# Recognition of a Photobacterium DUF1311 protein by a nanobody

Target, a DUF1311 domain-containing protein from Photobacterium: MSKLLTNVTLATAFLVPVFFSYANAAEPAGNSIVVQSCVENQNLDEQGLIHCYQQAEMTAKDQVFNLSGQGEHYKTSINKRCQQLEVQLKSNTTLIKSEKAAKIAACYANGWSNARDEVLNEKY

Starting nanobody: QVQLVESGGGLVQAGGSLRLSCAASGYISAIFAIGWFRQAPGKEREGVAAMDLVTDQTLYADSVKGRFTISRDKGKNTVYLQMDSLKPEDTATYYCAAQVNYGSPARYRHWGQGTQVTVSS

The two are predicted to dock like this:
């Protein structure tokens, strides 16, 4: 039912968004395939990669709003998570500006793609 | 595309040192983290060390803390694993892997082909 939407809302609203782990090589189920297709496209330059992420974000966001009444909850949690990433990127001295832009775009694309997966899994 | 190539493996005596390199190419700006993993014959693959490329935070397996150091070259798309005080149980094929999906849980979807490290008594 709607348990997955509730869990995502709670988790993304309060957690520090950036973490990493060395532990698991197994691929999760989910909609990360859309973001993965951007990374696997051999014909993009960096601005093309950013554009691909932005298109993925826009498409998934429209789908979430069209399929669910939870669009504003997802928007709030995704914005908070990706704005925290933006703060972390501001203090980073290793990455150049274009790399930071790509990571920000990826954050939004991943967030909305995951939200779409949750909406689709709950509805079907 | 993201491609990863490991190098720097070899044969070394116990107590010795090696430095592994993970050279990334393609869409390196899409990489959020680089991890080092290892697999010994007959064992499951295990995580060794990881670096978050946004925060520069590092994470190590308990078995390698204090002996291994992950670092990156700011001027190149290369992440290193400095392995000191090597033990025979560190013998394995070492892989680097990249996380390109920002989120929880962390998933490493791009893998190199591996480099062999053998530590003799």
């Amino acid at each position: 039912m709607s348990k997955l939407l509730t869990n995502v809302t709670l988790a993304t609203a309060f957690l520090v968004p950036v973490f990493f782990s060395y532990a698991n090589a197994a691929e999760p189920a989910g909609n990360s395939i859309v973001v993965q297709s951007c990374v696997e496209n051999q014909n993009l330059d960096e601005q093309g990669l950013i554009h691909c992420y932005q298109q993925a974000e826009m498409t998934a966001k429209d789908q979430v709003f069209n399929l669910s009444g939870q669009g504003e909850h997802y928007k709030t949690s995704i914005n908070k998570r990706c704005q925290q990433l933006e703060v972390q990127l501001k203090s980073n001295t290793t990455l150049i500006k274009s790399e930071k832009a790509a990571k920000i775009a990826a954050c939004y694309a991943n967030g909305w793609s995951n939200a779409r997966d949750e909406v689709l899994n709950e509805k079907y | 595309q993201v491609q990863l190539v490991e190098s720097g493996g070899g044969l070394v005596q116990a107590g010795g040192s090696l430095r592994l390199s993970c050279a990334a190419s393609g869409y390196i700006s899409a990489i959020f983290a680089i991890g080092w993993f290892r697999q010994a014959p007959g064992k499951e693959r295990e995580g060794v060390a990881a670096m978050d490329l946004v925060t520069d935070q590092t994470l190590y397996a308990d078995s390698v803390k204090g002996r291994f150091t992950i670092s990156r070259d700011k001027g190149k798309n290369t992440v290193y694993l400095q392995m000191d005080s090597l033990k025979p149980e560190d013998t394995a094929t070492y892989y680097c892997a990249a996380q390109v999906n920002y989120g929880s849980p962390a998933r490493y979807r791009h893998w190199g082909q591996g480099t062999q490290v053998t530590v003799s008594s």

The site was largely helical. The binder's CDR1 laid Tyr27 against a hydrophobic patch formed by target Val39, Leu44 and Leu49. Val54 in CDR2 and Tyr102 in CDR3 both met target Leu85, while binder Arg109 paired with target Glu27.

Nothing was measured experimentally; all structures and binding effects were computational predictions. Numbering is sequential along each chain, and all mutations belong to the binder.

## Step 1: Asp56Thr + Tyr102Ser + Pro105Leu

This combination was predicted to weaken binding relative to the starting baseline. Binder Tyr102 had rested against target Arg81, Leu85 and Cys107, whereas the other two residues made only marginal contact. Serine probably could not cover the same surface as the ring, but the variant could not be placed reliably.

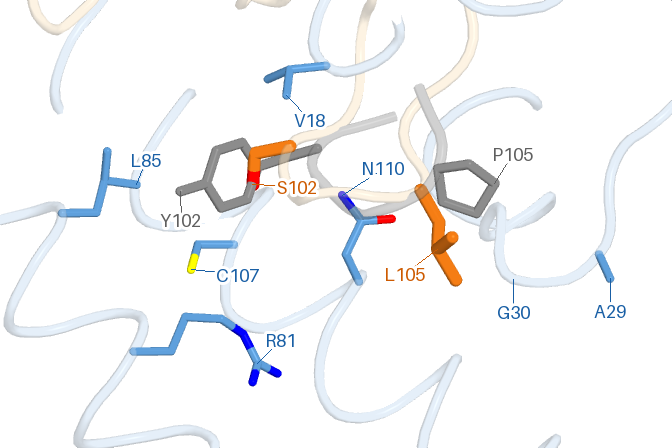
Tyr102Ser and Pro105Leu with target Val18, Arg81, Leu85 and Cys107, showing old side chains in gray, new ones in orange and target residues in blue. Here and below, any dashes link polar atoms that lie close in one sampled model; the discussion ignores those that don't recur across predictions.

## Step 2: Thr55Val + Pro105Gly + Ala106Pro

Together these mutations were computed to be highly unfavorable. Binder Thr55 had contacted target Gln88, and binder Ala106 had lain against target Phe19. Moving proline along by one position may have reshaped CDR3, although no dependable binding geometry emerged to show this.

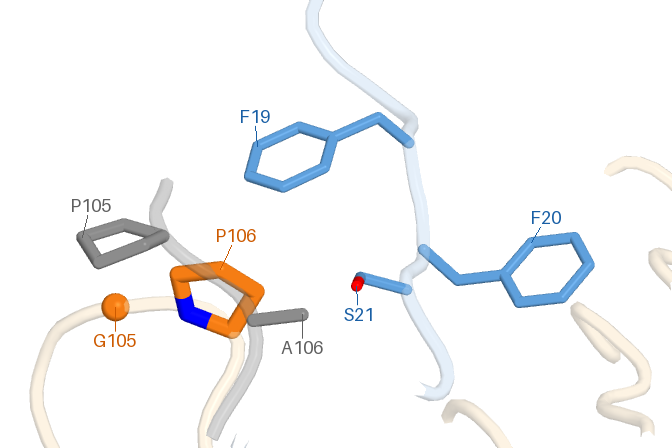
Ala106Pro and Pro105Gly, overlaid on the baseline pose, with target Phe19, Phe20 and Ser21.

## Step 3: Tyr102His + Ala106Glu

The pair was predicted to impair binding, and its position on the target was uncertain. Histidine offered a smaller, more polar ring to target Leu85, and glutamate put a charge where alanine had met target Phe19. Either could have suited its nonpolar partner poorly.

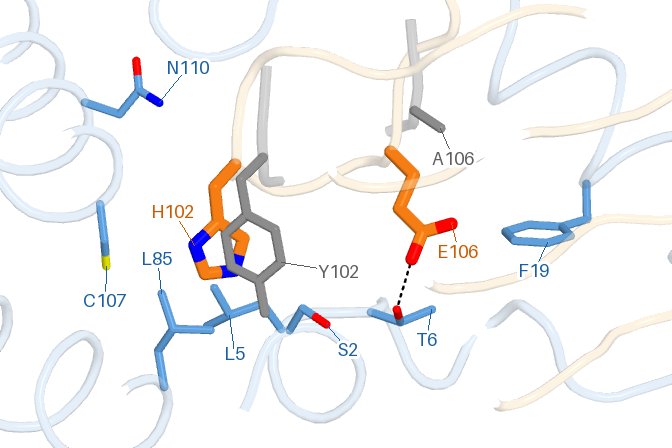
Tyr102His and Ala106Glu with target Phe19, Leu85, Cys107 and Asn110.

## Step 4: Asp52Met + Tyr102Val

By the score, this variant was far inferior. Binder Asp52 had only grazed target Phe19, so the more obvious loss was the ring at binder position 102. Valine is hydrophobic but may have lacked the necessary reach; the modelled complex was too uncertain to tell.

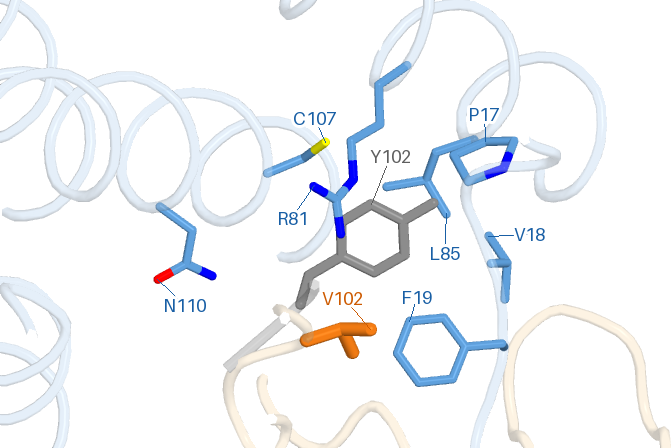
Tyr102Val, overlaid on the baseline pose, with target Arg81, Leu85 and Cys107.

## Step 5: Ala50Val + Asn101Lys + Gly103Gln + Tyr108Ile

These mutations were predicted to be very harmful. The original residues had made only glancing contacts, with target Phe20, Asn110, Arg81, Asn24 and Glu27, and the variant had no reliable placement. The contacts did not explain the loss.

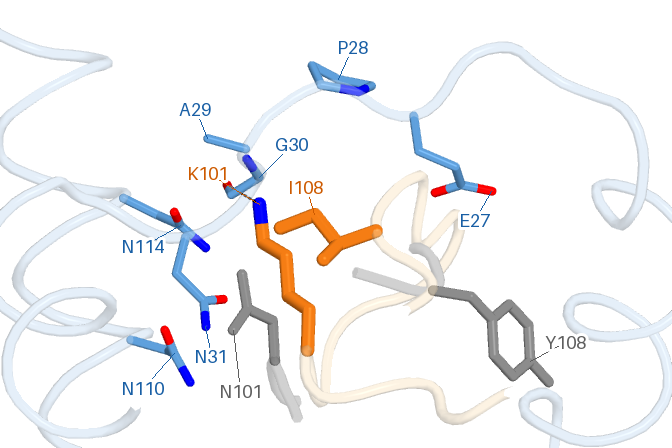
Tyr108Ile and Asn101Lys with target Glu27, Asn31, Asn110 and Asn114.

## Step 6: Tyr27Arg + Val100Thr + Asn101Asp

This set was predicted to strengthen binding greatly and became the baseline. Like tyrosine, binder Arg27 lay against target Val39, Leu44 and Leu49 and hydrogen-bonded to the target backbone at Asn41 and Leu44. Arginine can do both because it joins a hydrocarbon stem to a hydrogen-donating tip.

Binder Thr100 retained the contact with target Val39, which binder Ala30 now also met, while binder Asp101 brushed target Gln36 and Asn110. These modest changes did not account for so large a gain or single out one mutation.

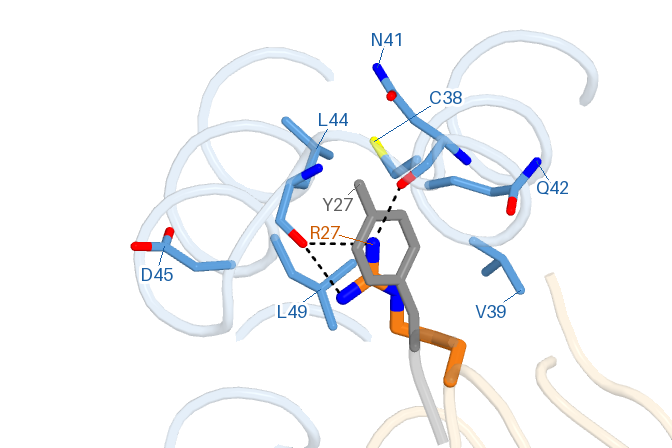
Tyr27Arg with target Val39, Asn41, Leu44 and Leu49.

## Step 7: Ile31Leu + Val54Ala + Tyr102Val

The three mutations were computed to be strongly unfavorable, leaving no trustworthy pose. Binder Val54 had nestled among target Leu85, Gln88, Leu89 and Lys103, and the backbone of binder Ile31 had hydrogen-bonded to that lysine. Shortening binder residues 54 and 102 together plausibly left target Leu85 poorly covered.

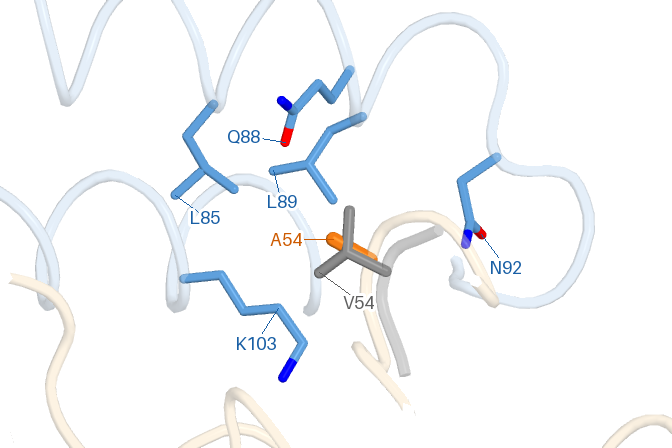
Val54Ala with target Leu85, Gln88, Leu89 and Lys103.

## Step 8: Ala30Glu + Ala50Gly

This pair was predicted to weaken binding sharply. The binder's alanines had rested on target Val39 and Phe20, respectively. Glutamate may have been too large and charged for the first contact, and glycine removed the methyl group from the second. The new contacts could not be established.

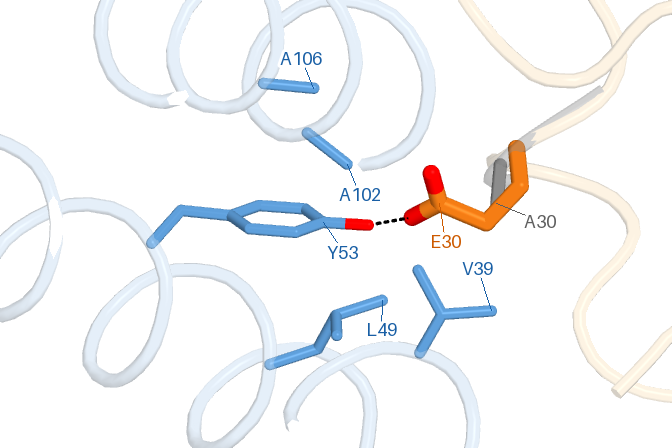
Ala30Glu with target Val39, Leu49, Tyr53 and Ala106.

## Step 9: Tyr102Asp + Tyr108His

The double mutant was far inferior by the score. Binder Asp102 formed a salt bridge with target Arg81 and still met target Cys107, but lost target Leu85. The pose shifted, binder His108 only skimmed target Gln36, and other contacts appeared at target Leu15 and Phe19. The ion pair apparently could not make up for the lost aromatic packing, though the second mutation may also have contributed.

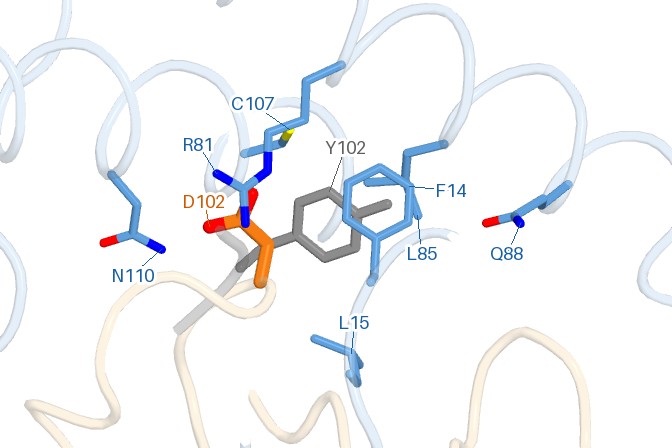
Tyr102Asp with target Arg81, Leu85 and Cys107.

## Step 10: Asp56Tyr + Arg107Lys

These mutations were predicted to improve binding, and both were carried forward. Binder Tyr56 hydrogen-bonded to target Asn92, where the shorter aspartate had held no steady contact. At binder position 107, packing against target Pro28 gave way to contact with target Gly30 and a hydrogen bond to the backbone of target Ala29. The new interactions may have outweighed the separation of binder Lys74 from target Thr94.

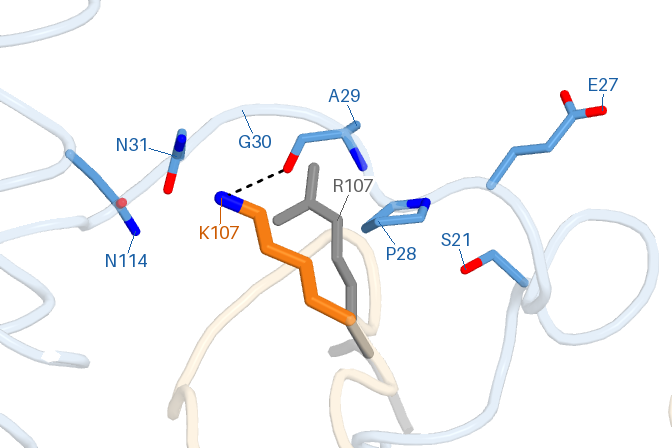
Arg107Lys with target Pro28, Ala29 and Gly30.

## Step 11: Arg27Leu + Gly103Leu + Ser104Pro + Pro105Gly

This combination was computed to be favorable and became the baseline. Binder Leu27 gave up arginine's hydrogen bonds but kept the hydrophobic patch and added target Asp45. Binder Leu103 lay against target Asn110 and Asn114, where glycine had made no lasting contact. Binder Pro104 grazed target Phe19, and binder position 105 remained free.

As the pose shifted, binder Gln1 gained a backbone hydrogen bond to target Asn41, while binder Thr100 and Asp101 lost hydrogen bonds to target Gln36. Added packing or an altered loop shape could have explained the gain.

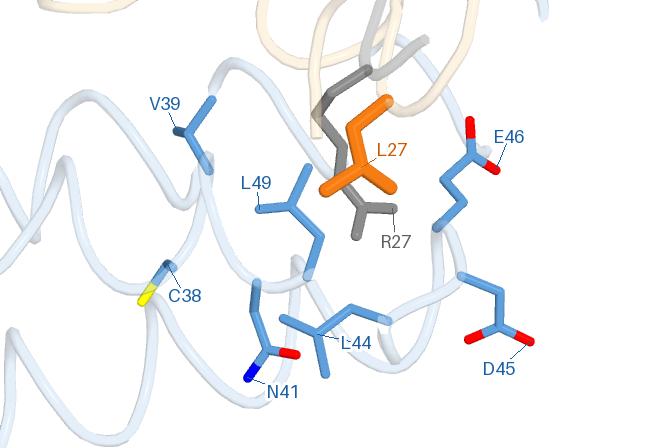
Arg27Leu with target Val39, Leu44, Asp45 and Leu49.

## Step 12: Leu27Tyr + Asp101Ser + Leu103Asp + Lys107Arg

The set was predicted to impair binding severely. In a shifted pose, binder Tyr27 restored the hydrogen bonds to the target backbone, and binder Arg107 formed a salt bridge with target Glu27. However, binder Ser101 lost aspartate's hydrogen bond to target Asn110, and binder Asp103 replaced leucine's packing with a hydrogen bond to target Asn114. Binder Ala30 also left target Val39. The added polar contacts seemingly failed to offset these losses.

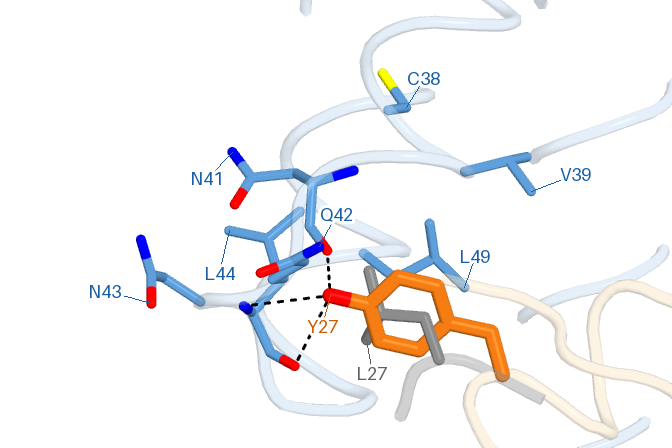
Leu27Tyr with target Val39, Asn41, Leu44 and Leu49.

## Step 13: Gly105Pro + Lys107Arg

These two reversions were predicted to be harmful. Binder Lys107 had rested against target Glu27 in the baseline, whereas arginine only brushed it. Neither residue at binder position 105 held the target, so any effect of proline was probably through loop shape, consistent with the shifted pose.

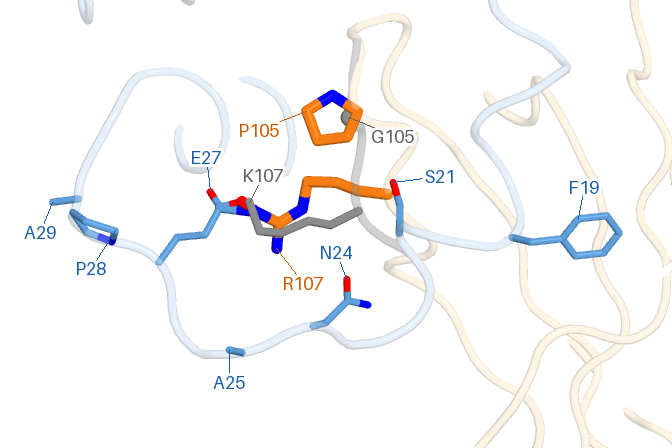
Lys107Arg and Gly105Pro with target Ser21, Ala25 and Glu27.

## Step 14: Asp52Glu + Tyr108His

This pair was computed to be highly unfavorable. Binder Asp52 had no stable target contact, and binder Tyr108 only skimmed target Val18 and Phe20. The variant could not be positioned with confidence, and the contacts left the outcome unexplained.

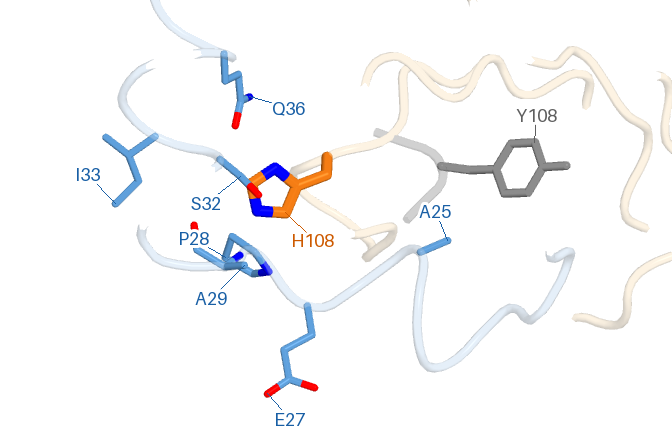
Tyr108His, overlaid on the baseline pose, with target Glu27, Ser32 and Gln36.

## Step 15: Pro104Asp + Arg109Ser

The variant was inferior by the score. Binder Ser109 kept little of arginine's contact with target Gln36, and binder Asp104 lost proline's light touch on target Phe19. The pose moved, and although binder Thr100 gained hydrogen bonds, binder Leu103 left target Asn110 and Asn114, and binder Val54 left target Lys103. The replaced residues may therefore have helped to position other contacts.

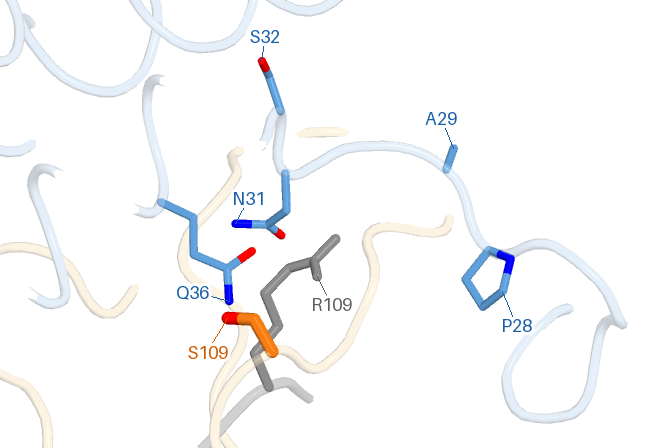
Arg109Ser with target Asn31, Ser32 and Gln36.

## The final design

The best design came from step 11 and was far superior to the start by the score, with a confidently predicted interface. It carried Tyr27Leu + Asp56Tyr + Val100Thr + Asn101Asp + Gly103Leu + Ser104Pro + Pro105Gly + Arg107Lys.

Final sequence: QVQLVESGGGLVQAGGSLRLSCAASGLISAIFAIGWFRQAPGKEREGVAAMDLVTYQTLYADSVKGRFTISRDKGKNTVYLQMDSLKPEDTATYYCAAQTDYLPGAKYRHWGQGTQVTVSS

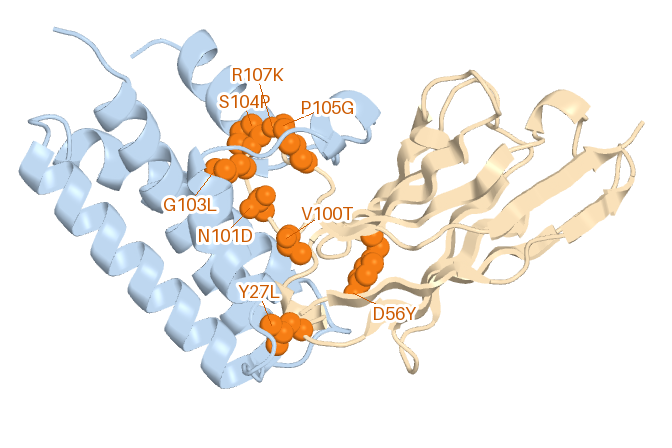
The final complex, with the target in pale blue, the binder in pale orange and side chains that differ from the start as orange spheres.

## What this target wants from a binder

Because mutations always came in groups, individual preferences are inferences. The predictions favored nonpolar cover for target Val39, Leu44 and Leu49, supplied by leucine or an arginine stem at binder position 27, with a small alanine at 30. Around target Leu85, they favored binder Val54 and aromatic Tyr102; every variant lacking that tyrosine was computed to be unfavorable.

The favored binder also offered Tyr56 as a long hydrogen-bonding partner for target Asn92, polar Asp101 for target Asn110, hydrophobic Leu103 for target Asn110 and Asn114, and Lys107 beside target Glu27.

The predictions argued against shortening these packing residues, placing charges against nonpolar surfaces, or trading packing for a salt bridge. They also suggested caution at binder Ala50, Asp52 and Tyr108, which made few contacts yet were replaced only in variants predicted to bind far more weakly.